Variants of an antibody Fv against a YolD-like family protein

A tryptophan, the only one in the target sequence, marks the binding site on this YolD-like family protein from Flavobacteriales. The binder is an antibody Fv with a heavy chain (HC) and a light chain (LC). None of these designs has been made or assayed; all structures and binding effects are predictions.

Target sequence: MKTTTLAGTPTLIQKEDIPNLRFPKEPLQRSKDEQSILRKTLRDSMVLGNIHHRKIRIVFQDEEGIKEVRTTIWAADDRFIVLKKGVSIPVDRVVEITF

Starting Fv: VH: QVQLQQSGPRLVRPSQTLSLTCAISGDSVSNRAYGNSWIRQSPSRGLEWLGRTFFTPYQFNEYAVSVKSRITVNPDTSRNQFTLQLNSVTPEDTALYYCARITDIDNLLLLDYWGQGTLVTVSS VL: QSALTQPASVSGSPGQSITISCTGTSSDVVIDGGVTWYQQHPDKAPKVLLYYVSKRISGVSSRFSGSKSGNTASLTISGLQAEDQADYHCSSDSISNPYVFGGGTKLTVL

Numbering is sequential along each chain, and residues without a chain label belong to the target. At the start, HC F54, HC D104 and HC L109 surround W74. CDR-H2 covers the strand residues A75, A76, F80 and V82, while the LC meets a helix at N50 and I51. Each mutant is compared with the parent sequence, meaning the best design up to that point.

(1) Relative to the starting sequence, HC D104→Q + LC N97→S is predicted to strengthen the association with the target. In CDR-H3, glutamine keeps the hydrogen bond to W74 but replaces the aspartate's salt bridge to K84 with simple contact. HC N107 loses its hydrogen bond to K84 and meets N50, while LC Y52 gains contact with I51. LC position 97, in CDR-L3, has no lasting contact in either form. These contacts do not clearly explain the gain. Both changes are carried forward.

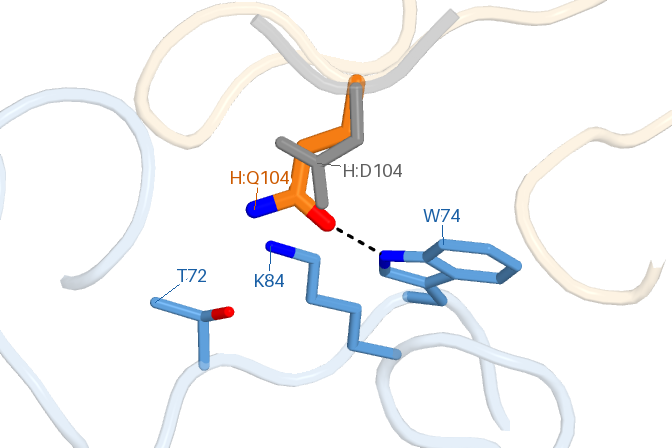
HC D104→Q near T72, W74 and K84, with the old side chain in gray, the new one in orange and target residues in blue. Throughout, dashed lines are the polar contacts of just the one model drawn; some don't hold up in repeat predictions, and the text doesn't count them.

(2) One would expect HC F54→H + HC Y58→F + HC F60→L to bind far more weakly than the parent sequence. In the parent's CDR-H2, HC F54 lies against W74 and A75, HC Y58 against F80, and HC F60 across A75, A76, D77 and V82. The mutant cannot be placed reliably on the target. Poorer coverage of this largely nonpolar surface is a plausible cause, though no single change can be blamed.

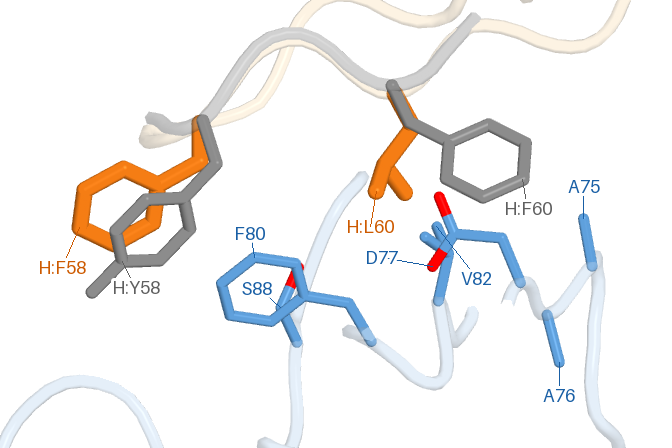
HC F60→L and HC Y58→F, laid onto the parent's pose, with target A75, A76, D77, F80, V82 and S88.

(3) As a variant of the parent sequence, HC N107→G + HC L111→F + LC I95→P is predicted to be a much weaker binder. HC N107 in CDR-H3 sits against N50, H53 and T72, whereas HC L111 has no stable contact and LC I95 only grazes R43 and D44. No dependable binding mode emerges for the mutant. Glycine removes a contacting side chain and proline constrains CDR-L3, but the effects of the changes are not separated.

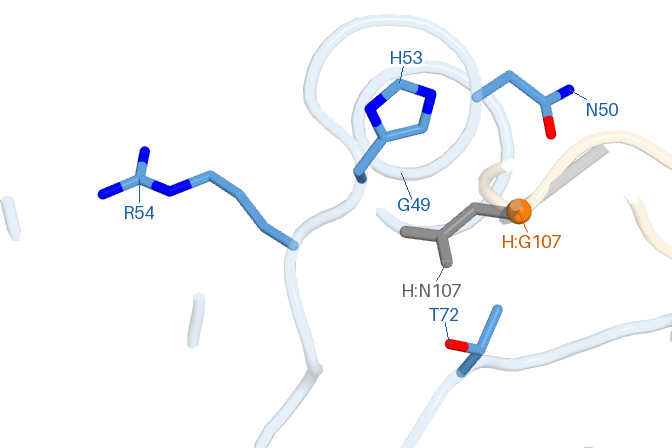
HC N107→G with target G49, N50, H53, R54 and T72.

(4) HC N107→D alone greatly weakens the modelled association. The parent's contacts with N50, H53 and T72 give way to an uncertain placement. Aspartate has nearly the shape of asparagine, so this polar site probably needs the amide's hydrogen-bond donor, or tolerates no further negative charge near HC D106.

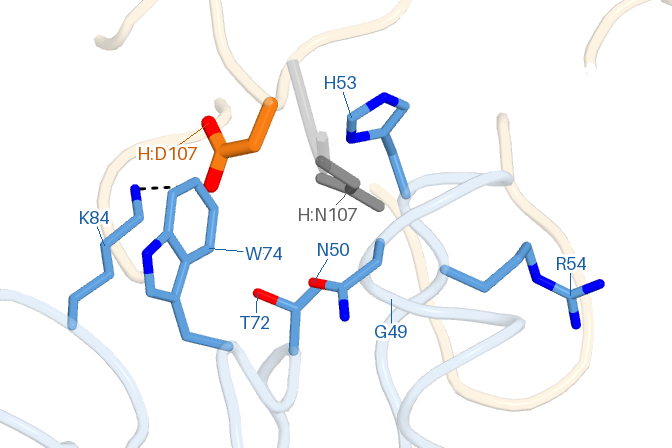
HC N107→D with target G49, N50, H53, R54, T72, W74 and K84.

(5) HC D106→G is expected to bind far more weakly than the parent sequence. The CDR-H3 aspartate rests against H53, whereas the mutant docks differently and its glycine merely brushes L48. Losing the side chain and loosening the backbone may disturb the loop shape that holds the Fv in place.

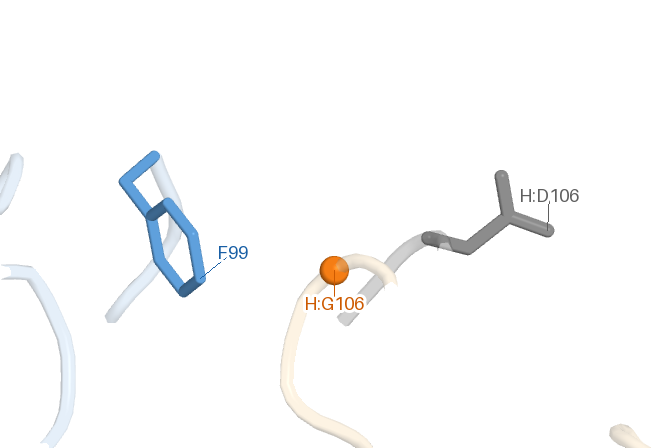
HC D106→G, with the parent binder laid onto the new pose and target F99 drawn.

(6) HC N36→W + HC Q59→G + HC Q104→D is computed to be a stronger binder than the parent sequence. The restored aspartate keeps the hydrogen bond to W74 and regains its salt bridge with K84, and HC N107 exchanges its N50 contact for a hydrogen bond to K84. In CDR-H2, HC G59 forms a backbone hydrogen bond to R79 that glutamine lacks, perhaps because glycine bends more freely. HC position 36 in CDR-H1 makes no persistent contact before or after. Since mutant 1 improves while losing the same aspartate, the credit cannot be assigned to it alone. All three changes are carried forward.

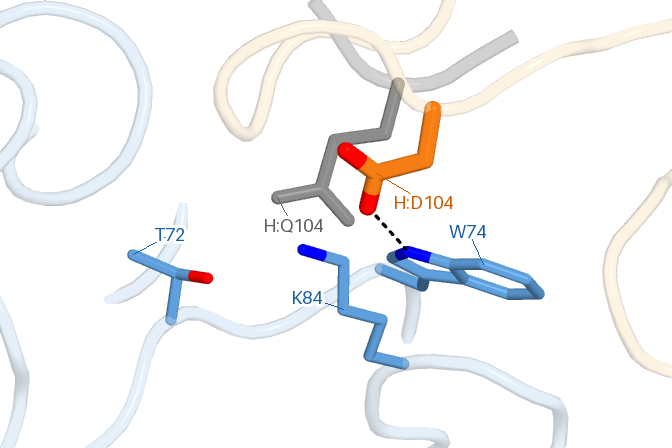
HC Q104→D with target T72, W74 and K84.

(7) Relative to the new parent sequence, HC R32→Y + HC Y34→L weakens the predicted association. In CDR-H1, tyrosine lies against K85 just as arginine does, and HC position 34 stays at the fringe of W74. The contacts do not account for the loss.

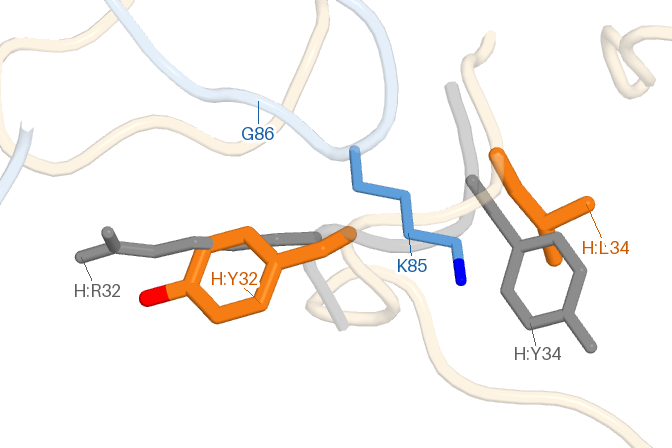
HC R32→Y + HC Y34→L with target K85 and G86.

(8) One would expect HC F60→I to bind much more weakly than the parent sequence. Isoleucine reaches the same residues as phenylalanine: A75, A76, D77 and V82. Hydrophobicity alone thus appears insufficient, and a flat ring probably fits over these small side chains better than a branched one. Mutant 2, with leucine here, is consistent with that reading.

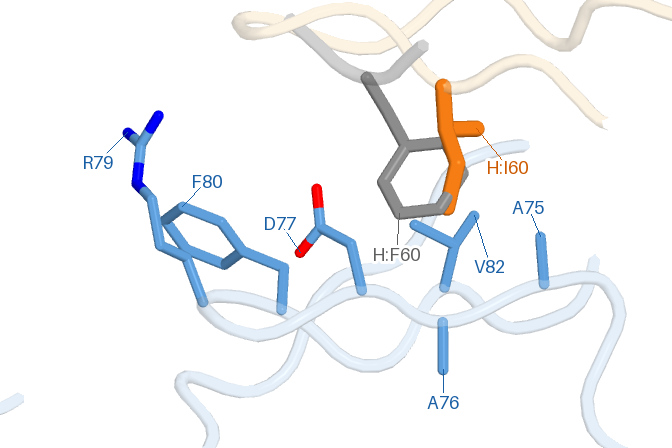
HC F60→I with target A75, A76, D77, R79, F80 and V82.

(9) HC Y58→N + LC D32→E is predicted to be about as effective a binder as the parent sequence, which is retained. Asparagine preserves the contact with F80, suggesting that a ring is dispensable there. In CDR-L1, aspartate skims I51 and H52, and glutamate only I51.

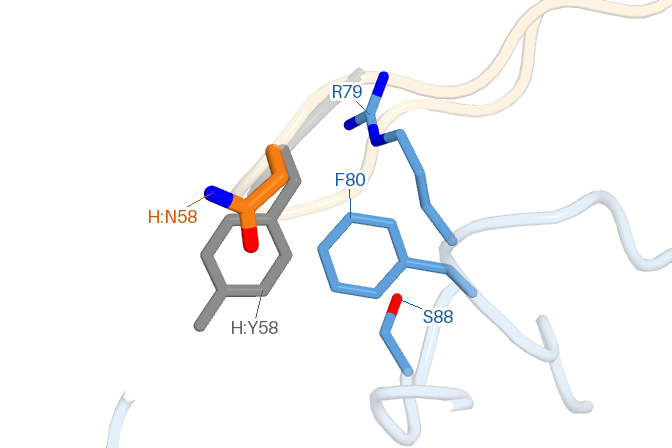
HC Y58→N with target R79, F80 and S88.

(10) HC R32→Y + HC Y34→I weakens the computed association relative to the parent sequence. The K85 contact and the marginal W74 contact again persist, leaving the loss unexplained. Mutants 7 and 10 both remove the arginine and the ring of HC Y34, so either substitution could be responsible.

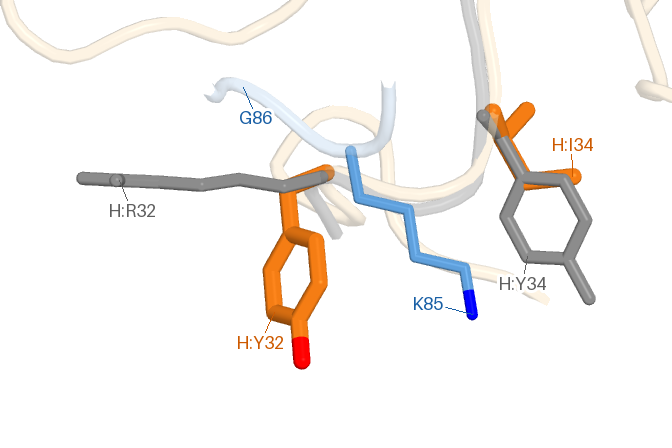
HC R32→Y + HC Y34→I with target K85 and G86.

(11) HC A33→Y + HC Y34→V + HC L109→M is expected to bind far more weakly than the parent sequence. Tyrosine lies against K85, where alanine only skirts K85 and W74. HC V34 remains peripheral to W74, HC M109 keeps leucine's contact with that ring, and HC D104 loses its packing against K84. The changes may together distort the fit around W74 and K84.

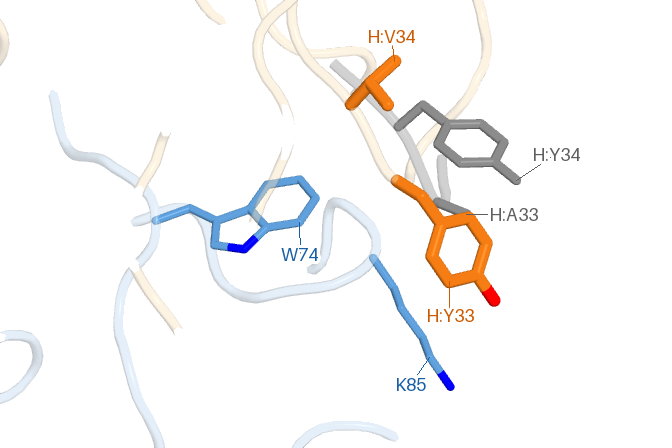
HC A33→Y and HC Y34→V with target W74 and K85.

(12) HC P57→E + HC Y58→N + LC I95→K is modelled as a roughly equal binder, and the parent sequence stays. HC E57 hydrogen-bonds to S88, which proline hardly reaches, and HC N58 still meets F80. However, the HC G59 bond to R79 and the HC D104 packing against K84 disappear, as do the faint contacts of LC I95 with R43 and V47. Gains and losses may cancel.

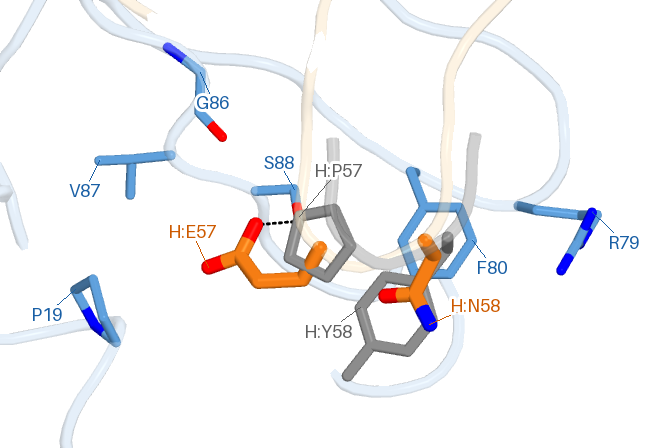
HC Y58→N and HC P57→E with target P19, R79, F80, G86, V87 and S88.

(13) Relative to the parent sequence, HC D104→M + LC Y52→N + LC D93→F is predicted to weaken the association. Methionine touches W74 and K84 but loses the hydrogen bond and salt bridge, and HC N107 no longer bonds to K84. In CDR-L2, asparagine gives up the tyrosine's hydrogen bond to H53 and scarcely reaches that residue. In CDR-L3, phenylalanine settles against V47 and I51, where aspartate only grazes N50 and I51. The polar losses plausibly outweigh this added nonpolar contact.

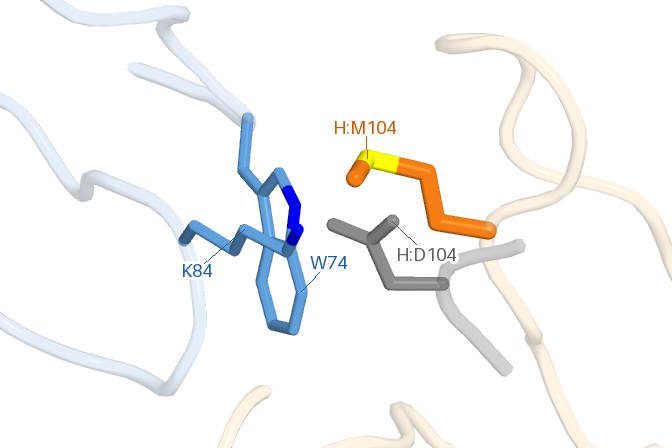
HC D104→M with target W74 and K84.

(14) One would expect LC D93→I to bind more tightly than the parent sequence. Isoleucine replaces the aspartate's glancing contacts with packing against V47 and I51, and LC D32 gains contact with H52, although HC N107 loses its hydrogen bond to K84. A nonpolar side chain likely suits this hydrophobic helix face better than a carboxylate, which is costly to shield from water. The change is carried forward.

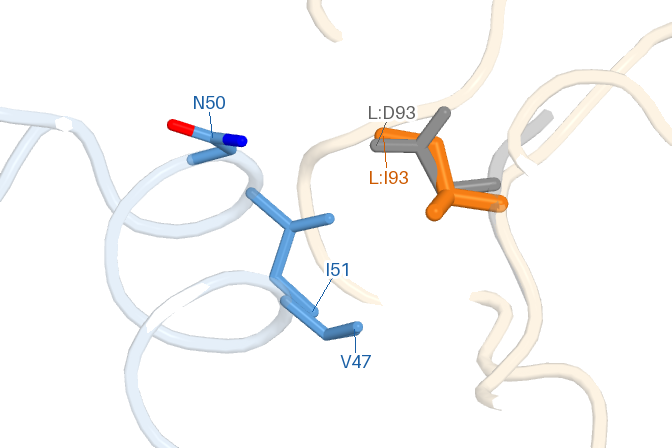
LC D93→I with target V47, N50 and I51.

(15) HC A33→G + HC F55→L + LC I95→L is predicted to be about as effective a binder as the parent sequence and is not adopted. HC position 33 remains marginal to W74 and K85, as does HC position 55 to G86. LC L95 turns slight contacts into a backbone hydrogen bond to R43 and packing against V47, without a net benefit in this combination.

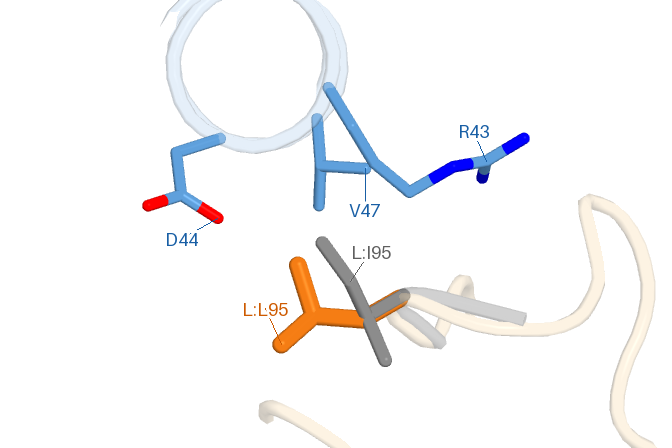
LC I95→L with target R43, D44 and V47.

Mutant 14 is the best design overall and is predicted to bind far better than the start, with a confidently modelled interface. It differs from the start by HC N36→W + HC Q59→G + LC D93→I + LC N97→S.

Final Fv: VH: QVQLQQSGPRLVRPSQTLSLTCAISGDSVSNRAYGWSWIRQSPSRGLEWLGRTFFTPYGFNEYAVSVKSRITVNPDTSRNQFTLQLNSVTPEDTALYYCARITDIDNLLLLDYWGQGTLVTVSS VL: QSALTQPASVSGSPGQSITISCTGTSSDVVIDGGVTWYQQHPDKAPKVLLYYVSKRISGVSSRFSGSKSGNTASLTISGLQAEDQADYHCSSISISSPYVFGGGTKLTVL

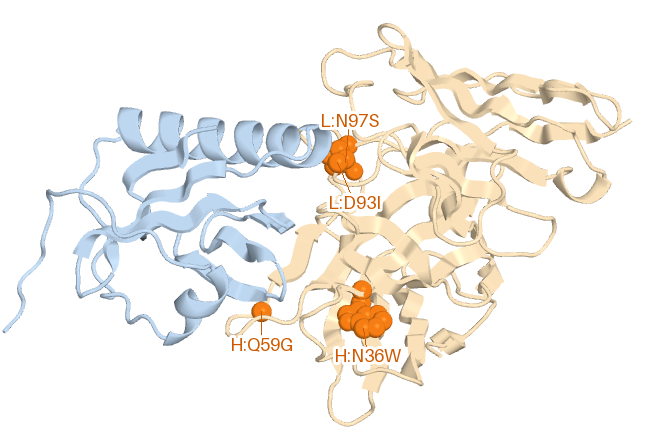
The final complex, with the target in pale blue, the binder in pale orange and side chains that differ from the start as orange spheres.

The predictions favor a binder with nonpolar contacts on both the strands and the helix, and a polar CDR-H3. Single changes give the clearest evidence: an aromatic ring at HC F60 over A75, A76 and V82, a neutral amide at HC N107 near T72, aspartate rather than glycine at HC D106 beside H53, and a hydrophobic residue at LC I93 against V47 and I51. Combined changes give weaker support for keeping HC F54 and HC L109 against W74, a hydrogen-bonding side chain at HC position 104, LC Y52 beside H53, and HC G59 near R79. HC positions 55, 57 and 58 and LC position 95 appear more tolerant. The predictions disfavor glycine at the tested CDR-H3 contacts, negative charge at HC position 107, an aliphatic replacement for HC F60, and replacing HC Y34 together with its CDR-H1 neighbors.